Engineer: The target is a SnoaL-like domain-containing protein from bacteria: MEFPLSPTADVTHPVRMQLEAYNAKDIDGFMRWWADDCLYFAFPDTLLAQGAEAIRERHVERFREPDLEGRLLHRLSVGNMVIDHETVRRTFPEGVGEVDVVCIYEIENGRIAKAWFKLGEKRLLER

The starting nanobody, numbered sequentially rather than by an antibody scheme, is: QVQLQESGGGLVQPGGSLRLSCAASGFNIDNYWMSWVRQAPGEGREWVSSIFGYEFGPYYADSVKGRFTIARDNVKNTLYLLMDSLKSDDTAVYYCARGNGIIPPSSWGQGTQVTVSS

Predicted structure:
Amino acid sequence: MEFPLSPTADVTHPVRMQLEAYNAKDIDGFMRWWADDCLYFAFPDTLLAQGAEAIRERHVERFREPDLEGRLLHRLSVGNMVIDHETVRRTFPEGVGEVDVVCIYEIENGRIAKAWFKLGEKRLLER
Amino acid sequence: QVQLQESGGGLVQPGGSLRLSCAASGFNIDNYWMSWVRQAPGEGREWVSSIFGYEFGPYYADSVKGRFTIARDNVKNTLYLLMDSLKSDDTAVYYCARGNGIIPPSSWGQGTQVTVSS
């Protein structure tokens, strides 16, 4: 009988844990789930950050936003790919707002190796 | 260490143009909200414009829309404010800030004076 080398490859686990850390504004807990040489794209092919340090840089100030929240609407996985549909609350210069986003993650060795983001329209929250 | 240094201010007639520069060191401007904020004599700070990397912006205060353009050069790690159709109400010290204009910025520059006067 052949066995997997790991007991279970839950491909969604890194994505779930990084979102939990994101919502806790825990930068170190967030970065744990990204590969050292990870690539971070705007979909389909615009490289926004390369390597874990650049990804950390993108999130340090973001985590200072008091209303920051990524709210998961739908998650699916196929092979080593996870796709999240989220609404993300951000503080814009005009006020607090939300944006829908499709987040596509490629998982390798229990960490996010590549990610792609497609942003929808911004909506300012009333009041 | 994080540093922001503005330049490009000066005296200009109404209707004139200026380009402000903000040289950043110690961080990559692509990874942060970057803003221009101005302060006229005896007044509080007024948010002017913000941008965040590829993802968000540019955004402008209503008072400057259509006249000012925020831009960045990632190779030089420099933020710009291109100001056209300047009016006397634009007279202020202009500051470059790391922040979105709502949350207190983590860093400020020293400011550059813009004076619009006939």

Analyst: Every structure and binding outcome here is predicted; none is measured.

Engineer: What happens when the binder takes Tyr54 to Asp in CDR2, with Asn100 to Pro and Ile103 to Asn in CDR3?

Analyst: Predicted binding is weaker, so the starting design stays. In that design, Tyr54 rests against target Ala42 and Leu48, Asn100 hydrogen-bonds to the backbone of target Thr91, and Ile103 meets target Glu65, Pro66 and Thr91. The mutant cannot be placed reliably. Losing nonpolar packing or the hydrogen bond could matter, but the effects cannot be separated.

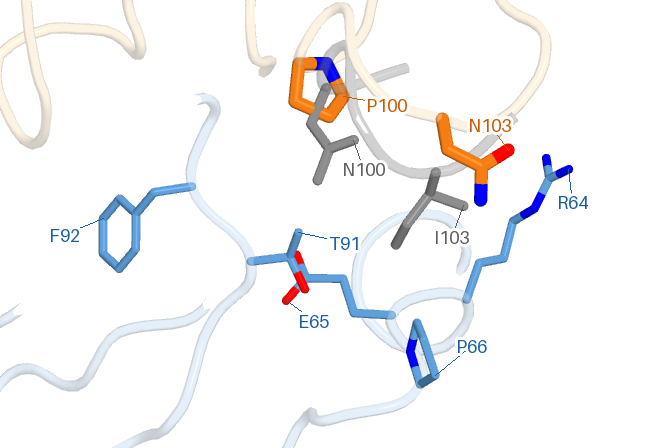
Asn100 to Pro and Ile103 to Asn, with old side chains gray, new ones orange, and target residues including Glu65, Pro66 and Thr91 blue. Here and below, any dashes link polar atoms that lie close in one sampled model; a bond that most other predictions lack is treated as absent in the text.

Engineer: How about Tyr32 to Phe in CDR1, together with Ile103 to Arg?

Analyst: The pair is expected to reduce affinity and is dropped. Binder Tyr32 lies against Glu57 and Glu61 on a target helix. Phe removes a hydroxyl suited to those polar neighbors, while Arg replaces a compact hydrophobic side chain with a long, charged one. With no dependable model of the complex, either could be responsible.

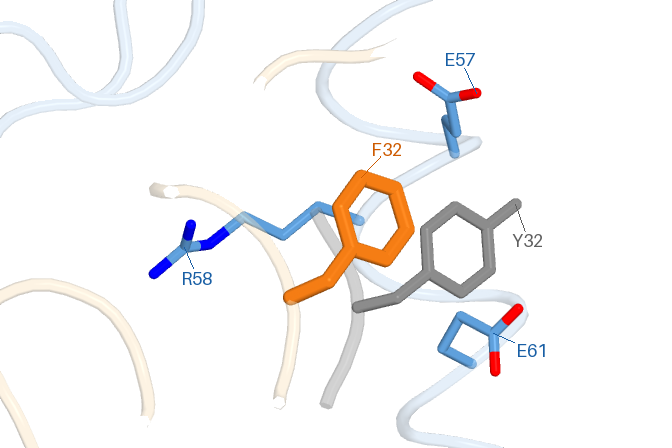
Tyr32 to Phe, with target Glu57, Arg58 and Glu61.

Engineer: What does Phe52 to Tyr do in CDR2?

Analyst: The modelled interaction gets stronger, making this the best design so far. Phe only grazes target Arg58 and Arg62, whereas Tyr forms a hydrogen bond to Arg62. The added hydroxyl probably helps by giving the same ring a polar partner.

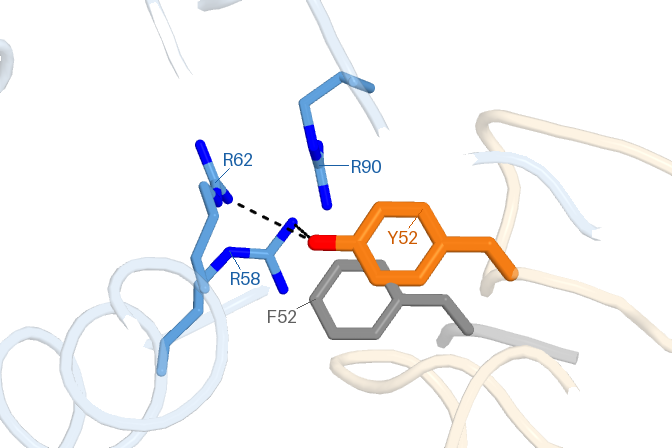
Phe52 to Tyr, with target Arg58, Arg62 and Arg90.

Engineer: Keeping Tyr52, what about Tyr59 to Leu, also in CDR2?

Analyst: Predicted affinity is much lower, so Tyr59 stays. Its ring lies against target Phe92, Pro93, Glu94 and Lys122. The mutant's placement is uncertain, but hydrophobicity alone seems insufficient here: Leu lacks both the flat aromatic face and the polar tip.

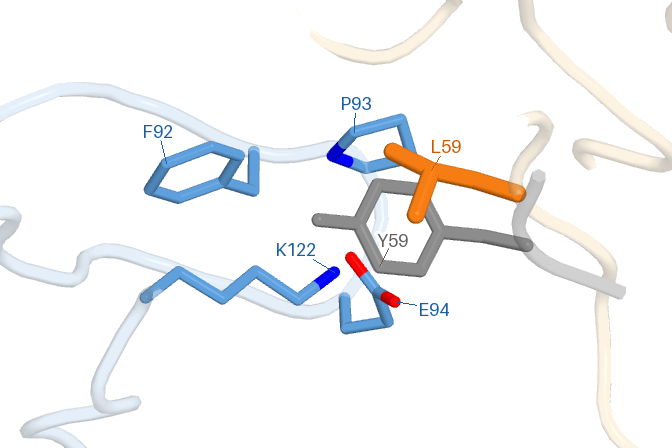
Tyr59 to Leu, with target Phe92, Pro93, Glu94 and Lys122.

Engineer: And Asn100 to Asp in CDR3?

Analyst: Computed binding goes down sharply, and Asn is retained. Its amide can donate a hydrogen bond to the backbone of target Thr91. Asp is similar in shape but normally cannot donate, and it brings negative charge toward target Glu61 and Glu65. Both explanations are inferences, since no trustworthy bound arrangement emerges.

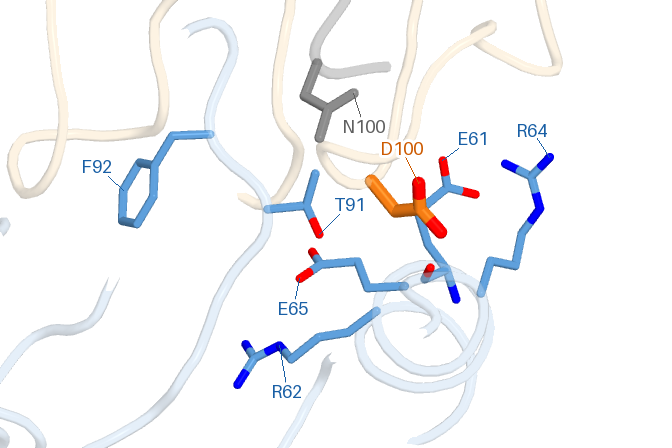
Asn100 to Asp laid onto the earlier design's pose, with target residues including Glu61, Glu65 and Thr91.

Engineer: Further along CDR3, how does Pro105 to Asn fare?

Analyst: Predicted binding is far weaker, so Pro remains. It has only a glancing contact with target Arg64, and the mutant has no clear docking position, so contacts do not explain the loss. Proline restricts the backbone and may hold the loop in a useful shape.

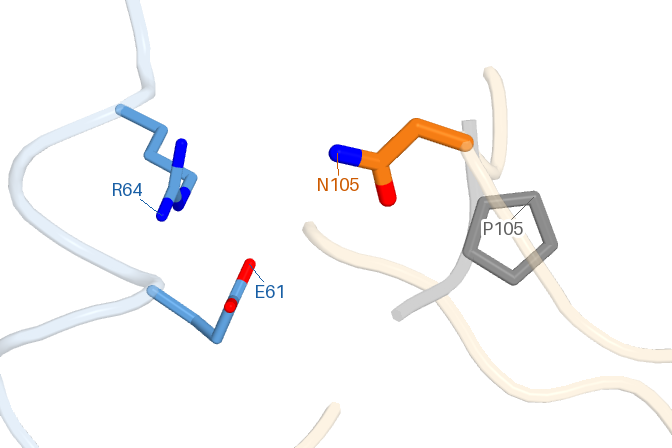
Pro105 to Asn, with target Glu61 and Arg64.

Engineer: What comes of Trp33 to Ile in CDR1?

Analyst: The modelled interaction gets weaker, and the substitution is set aside. Binder Trp33 presses against target Phe92 and Pro93, whose rings are good partners for a broad aromatic surface. Where Ile would sit is unclear, but it probably covers less of that patch.

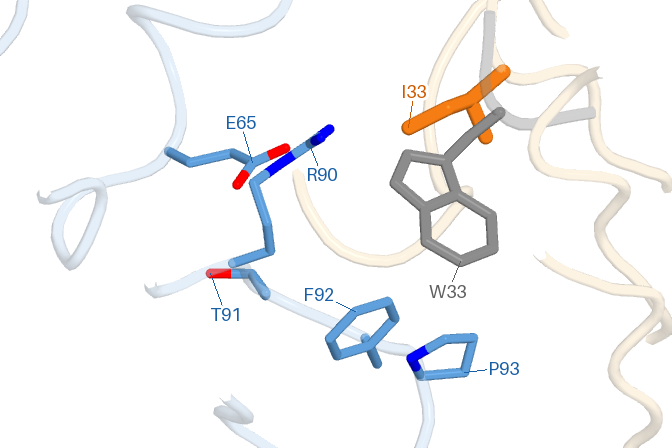
Trp33 to Ile, with target residues including Thr91, Phe92 and Pro93.

Engineer: And Trp33 to Val?

Analyst: This is expected to reduce affinity greatly relative to the best design so far, which keeps Trp. Again the complex is poorly defined. Val is smaller than Ile, and its larger penalty fits a need for enough surface to reach target Phe92 and Pro93.

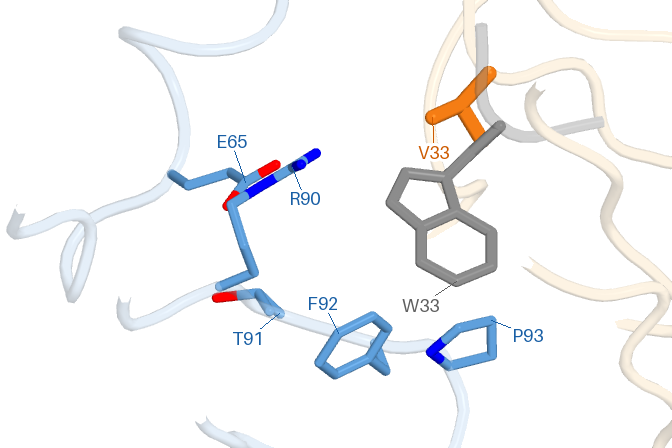
Trp33 to Val, with target residues including Arg90, Phe92 and Pro93.

Engineer: What about Asp30 to Ser in CDR1?

Analyst: Predicted affinity is higher, and Ser30 is carried forward. Asp just brushes target Arg58, while Ser makes no lasting contact with the target. Elsewhere, binder Ile103 gains packing against target Arg64. The local contacts do not explain the improvement, so the effect may be indirect.

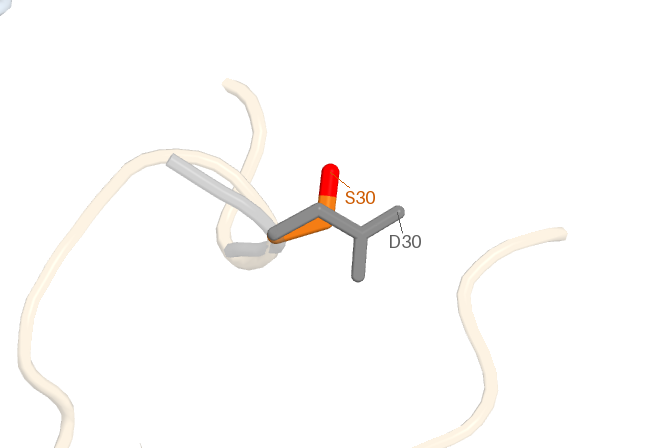
Asp30 to Ser, with no target residue close enough to be drawn.

Engineer: Suppose Glu55 to Leu in CDR2 comes with Pro105 to Val in CDR3?

Analyst: Computed binding goes down a long way, and neither is kept. Binder Glu55 forms a salt bridge with target Arg58 and touches target Leu119. Leu cannot supply that charge pairing, and Val gives up the rigidity of Pro105 beside target Arg64. The mutant has no reliable fit, and either substitution could account for the loss.

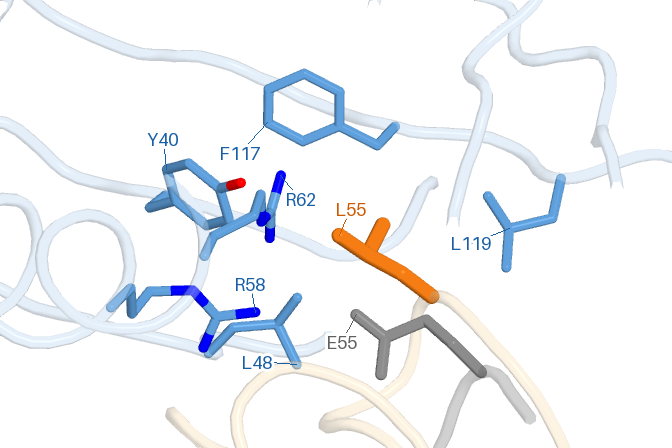
Glu55 to Leu, with target residues including Arg58, Arg62 and Leu119.

Engineer: How do Tyr59 to Glu in CDR2 and Ser106 to Asn in CDR3 do together?

Analyst: The modelled interaction gets much weaker, leaving the best design so far unchanged. Glu removes the ring that covers target Phe92 and Pro93, and it might repel target Glu94. Asn could disturb the hydrogen bond from binder Ser106 to target Glu61. The new contacts are uncertain, though the result agrees with the earlier sensitivity of Tyr59.

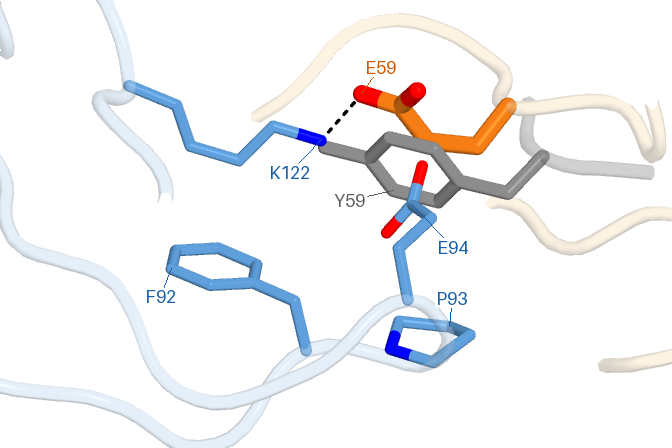
Tyr59 to Glu, with target Phe92, Pro93, Glu94 and Lys122.

Engineer: What about Ile102 to Arg, Ile103 to Tyr and Ser106 to Thr, all in CDR3?

Analyst: Predicted binding is stronger, and all three are adopted. Ile102 meets target Pro93, whereas Arg lies against target Thr91 and Gly95. Tyr103 keeps contact with target Pro66 and Thr91 but gives up Arg64 and Glu65. Thr106 loses the hydrogen bond to target Glu61, only skimming it and Arg64, and the backbone of binder Pro104 loses its hydrogen bond to target Arg64. These losses leave the gain hard to explain. Arginine's reach may help, but no substitution is isolated.

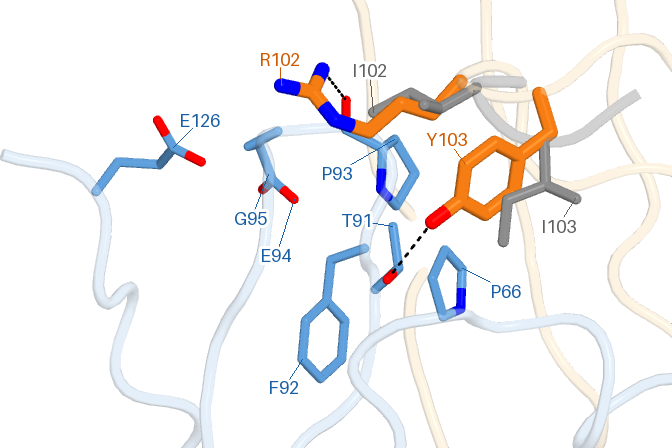
Ile103 to Tyr and Ile102 to Arg, with target residues including Pro66, Thr91, Pro93 and Gly95.

Engineer: In the same loop, what follows from Gly101 to Pro with Tyr103 to Ile?

Analyst: Computed binding goes up, and this mutant becomes the best design so far. Gly101 has no stable target contact, while Pro settles against target Pro93. The restored Ile103 keeps target Thr91 and trades Pro66 for Glu65. Binder Arg102 now packs against target Glu94 and hydrogen-bonds to its backbone, although binder Tyr52 loses its bond to target Arg62. A stiffer, better seated loop is plausible, but the credit belongs to the pair.

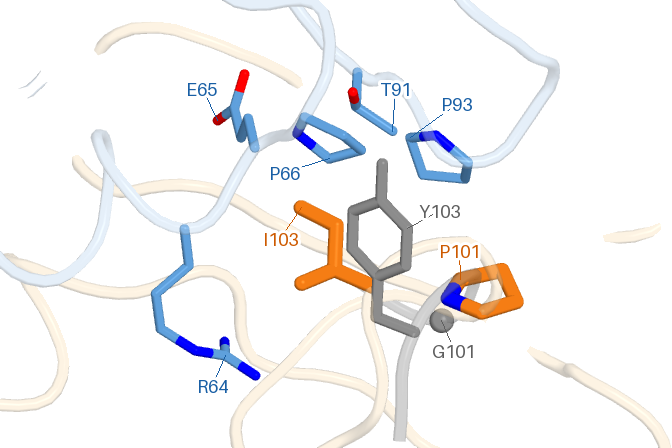
Tyr103 to Ile and Gly101 to Pro, with target residues including Glu65, Thr91 and Pro93.

Engineer: What is the effect of Phe56 to Leu in CDR2?

Analyst: Predicted affinity is lower, so Phe stays. Both side chains contact target Phe92 and Leu119, but the aromatic ring may fill that hydrophobic patch better. Binder Thr106 also loses its packing against target Arg64, while the hydrogen bond between binder Tyr52 and target Arg62 returns.

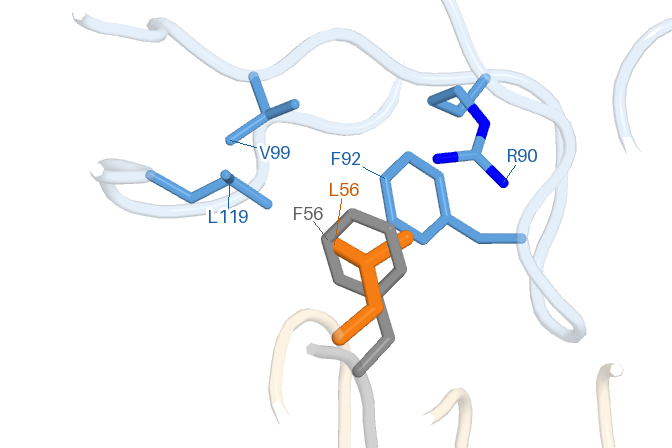
Phe56 to Leu, with target Arg90, Phe92, Val99 and Leu119.

Engineer: And Ser50 to Gly, in CDR2 as well?

Analyst: It is expected to reduce affinity and is not kept. Ser lightly touches target Pro93, and Gly has no persistent contact. Removing the side chain may leave a gap or loosen the backbone. Binder Tyr52 again regains its bond to target Arg62, so that bond alone does not ensure a better prediction.

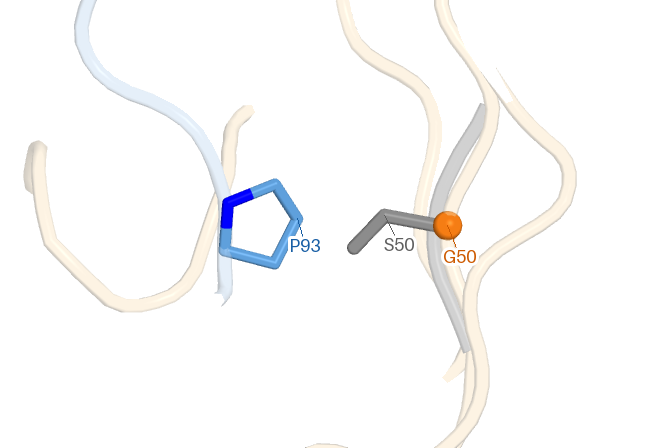
Ser50 to Gly, with target Pro93.

Engineer: How about Asn31 to Leu in CDR1 with Thr106 to Arg in CDR3?

Analyst: Predicted binding is far weaker, and both are rejected. Asn31 packs against target Arg58 and hydrogen-bonds to it, whereas Leu contacts target Leu48 instead. Arg106 lies against target Arg64 as Thr does, but brings like charges close together. The lost bond and the repulsion could each contribute.

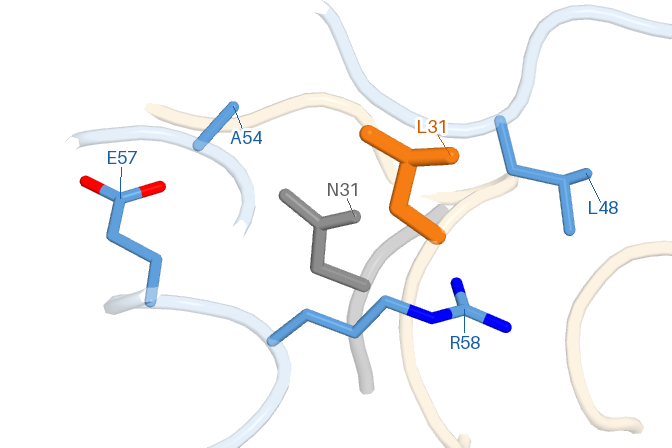
Asn31 to Leu, with target Leu48, Ala54, Glu57 and Arg58.

Engineer: Which design is best overall?

Analyst: The one carrying Asp30 to Ser, Phe52 to Tyr, Gly101 to Pro, Ile102 to Arg and Ser106 to Thr. Its predicted affinity is much higher than the starting design's, with moderate confidence in the modelled interface. Its sequence is: QVQLQESGGGLVQPGGSLRLSCAASGFNISNYWMSWVRQAPGEGREWVSSIYGYEFGPYYADSVKGRFTIARDNVKNTLYLLMDSLKSDDTAVYYCARGNPRIPPTSWGQGTQVTVSS

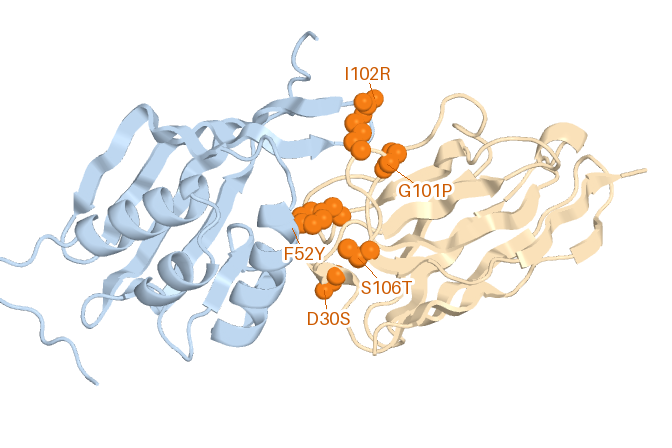
The whole final complex, with the target pale blue, the binder pale orange and side chains that differ from the start as orange spheres.

Engineer: What does this target want from a binder?

Analyst: The predictions favor aromatic side chains around target Phe92 and Pro93. Binder Trp33 and Tyr59 cover both, with framework Trp47 also against Pro93, while binder Phe56 spans target Phe92 and Leu119.

Along the target's charged helix, they favor polar partners: binder Asn31 and Glu55 for target Arg58, and binder Tyr32 for target Glu57 and Glu61, although these positions change only in combined mutants. Binder Tyr52 and Ser30 each help as single substitutions, even though the final model lacks the Tyr52 hydrogen bond.

In CDR3, they favor a neutral amide at Asn100 for the backbone of target Thr91, and proline at 105. Binder Pro101, Arg102, Ile103 and Thr106 are supported as a group, with Arg102 hydrogen-bonding to the backbone of target Pro93 and Glu94.

The predictions argue against making binder positions 33, 56 or 59 aliphatic, putting Asp at 100 or Gly at 50, or replacing Pro105. More tentatively, they disfavor removing the polar partners of target Arg58 or placing positive charge beside target Arg64.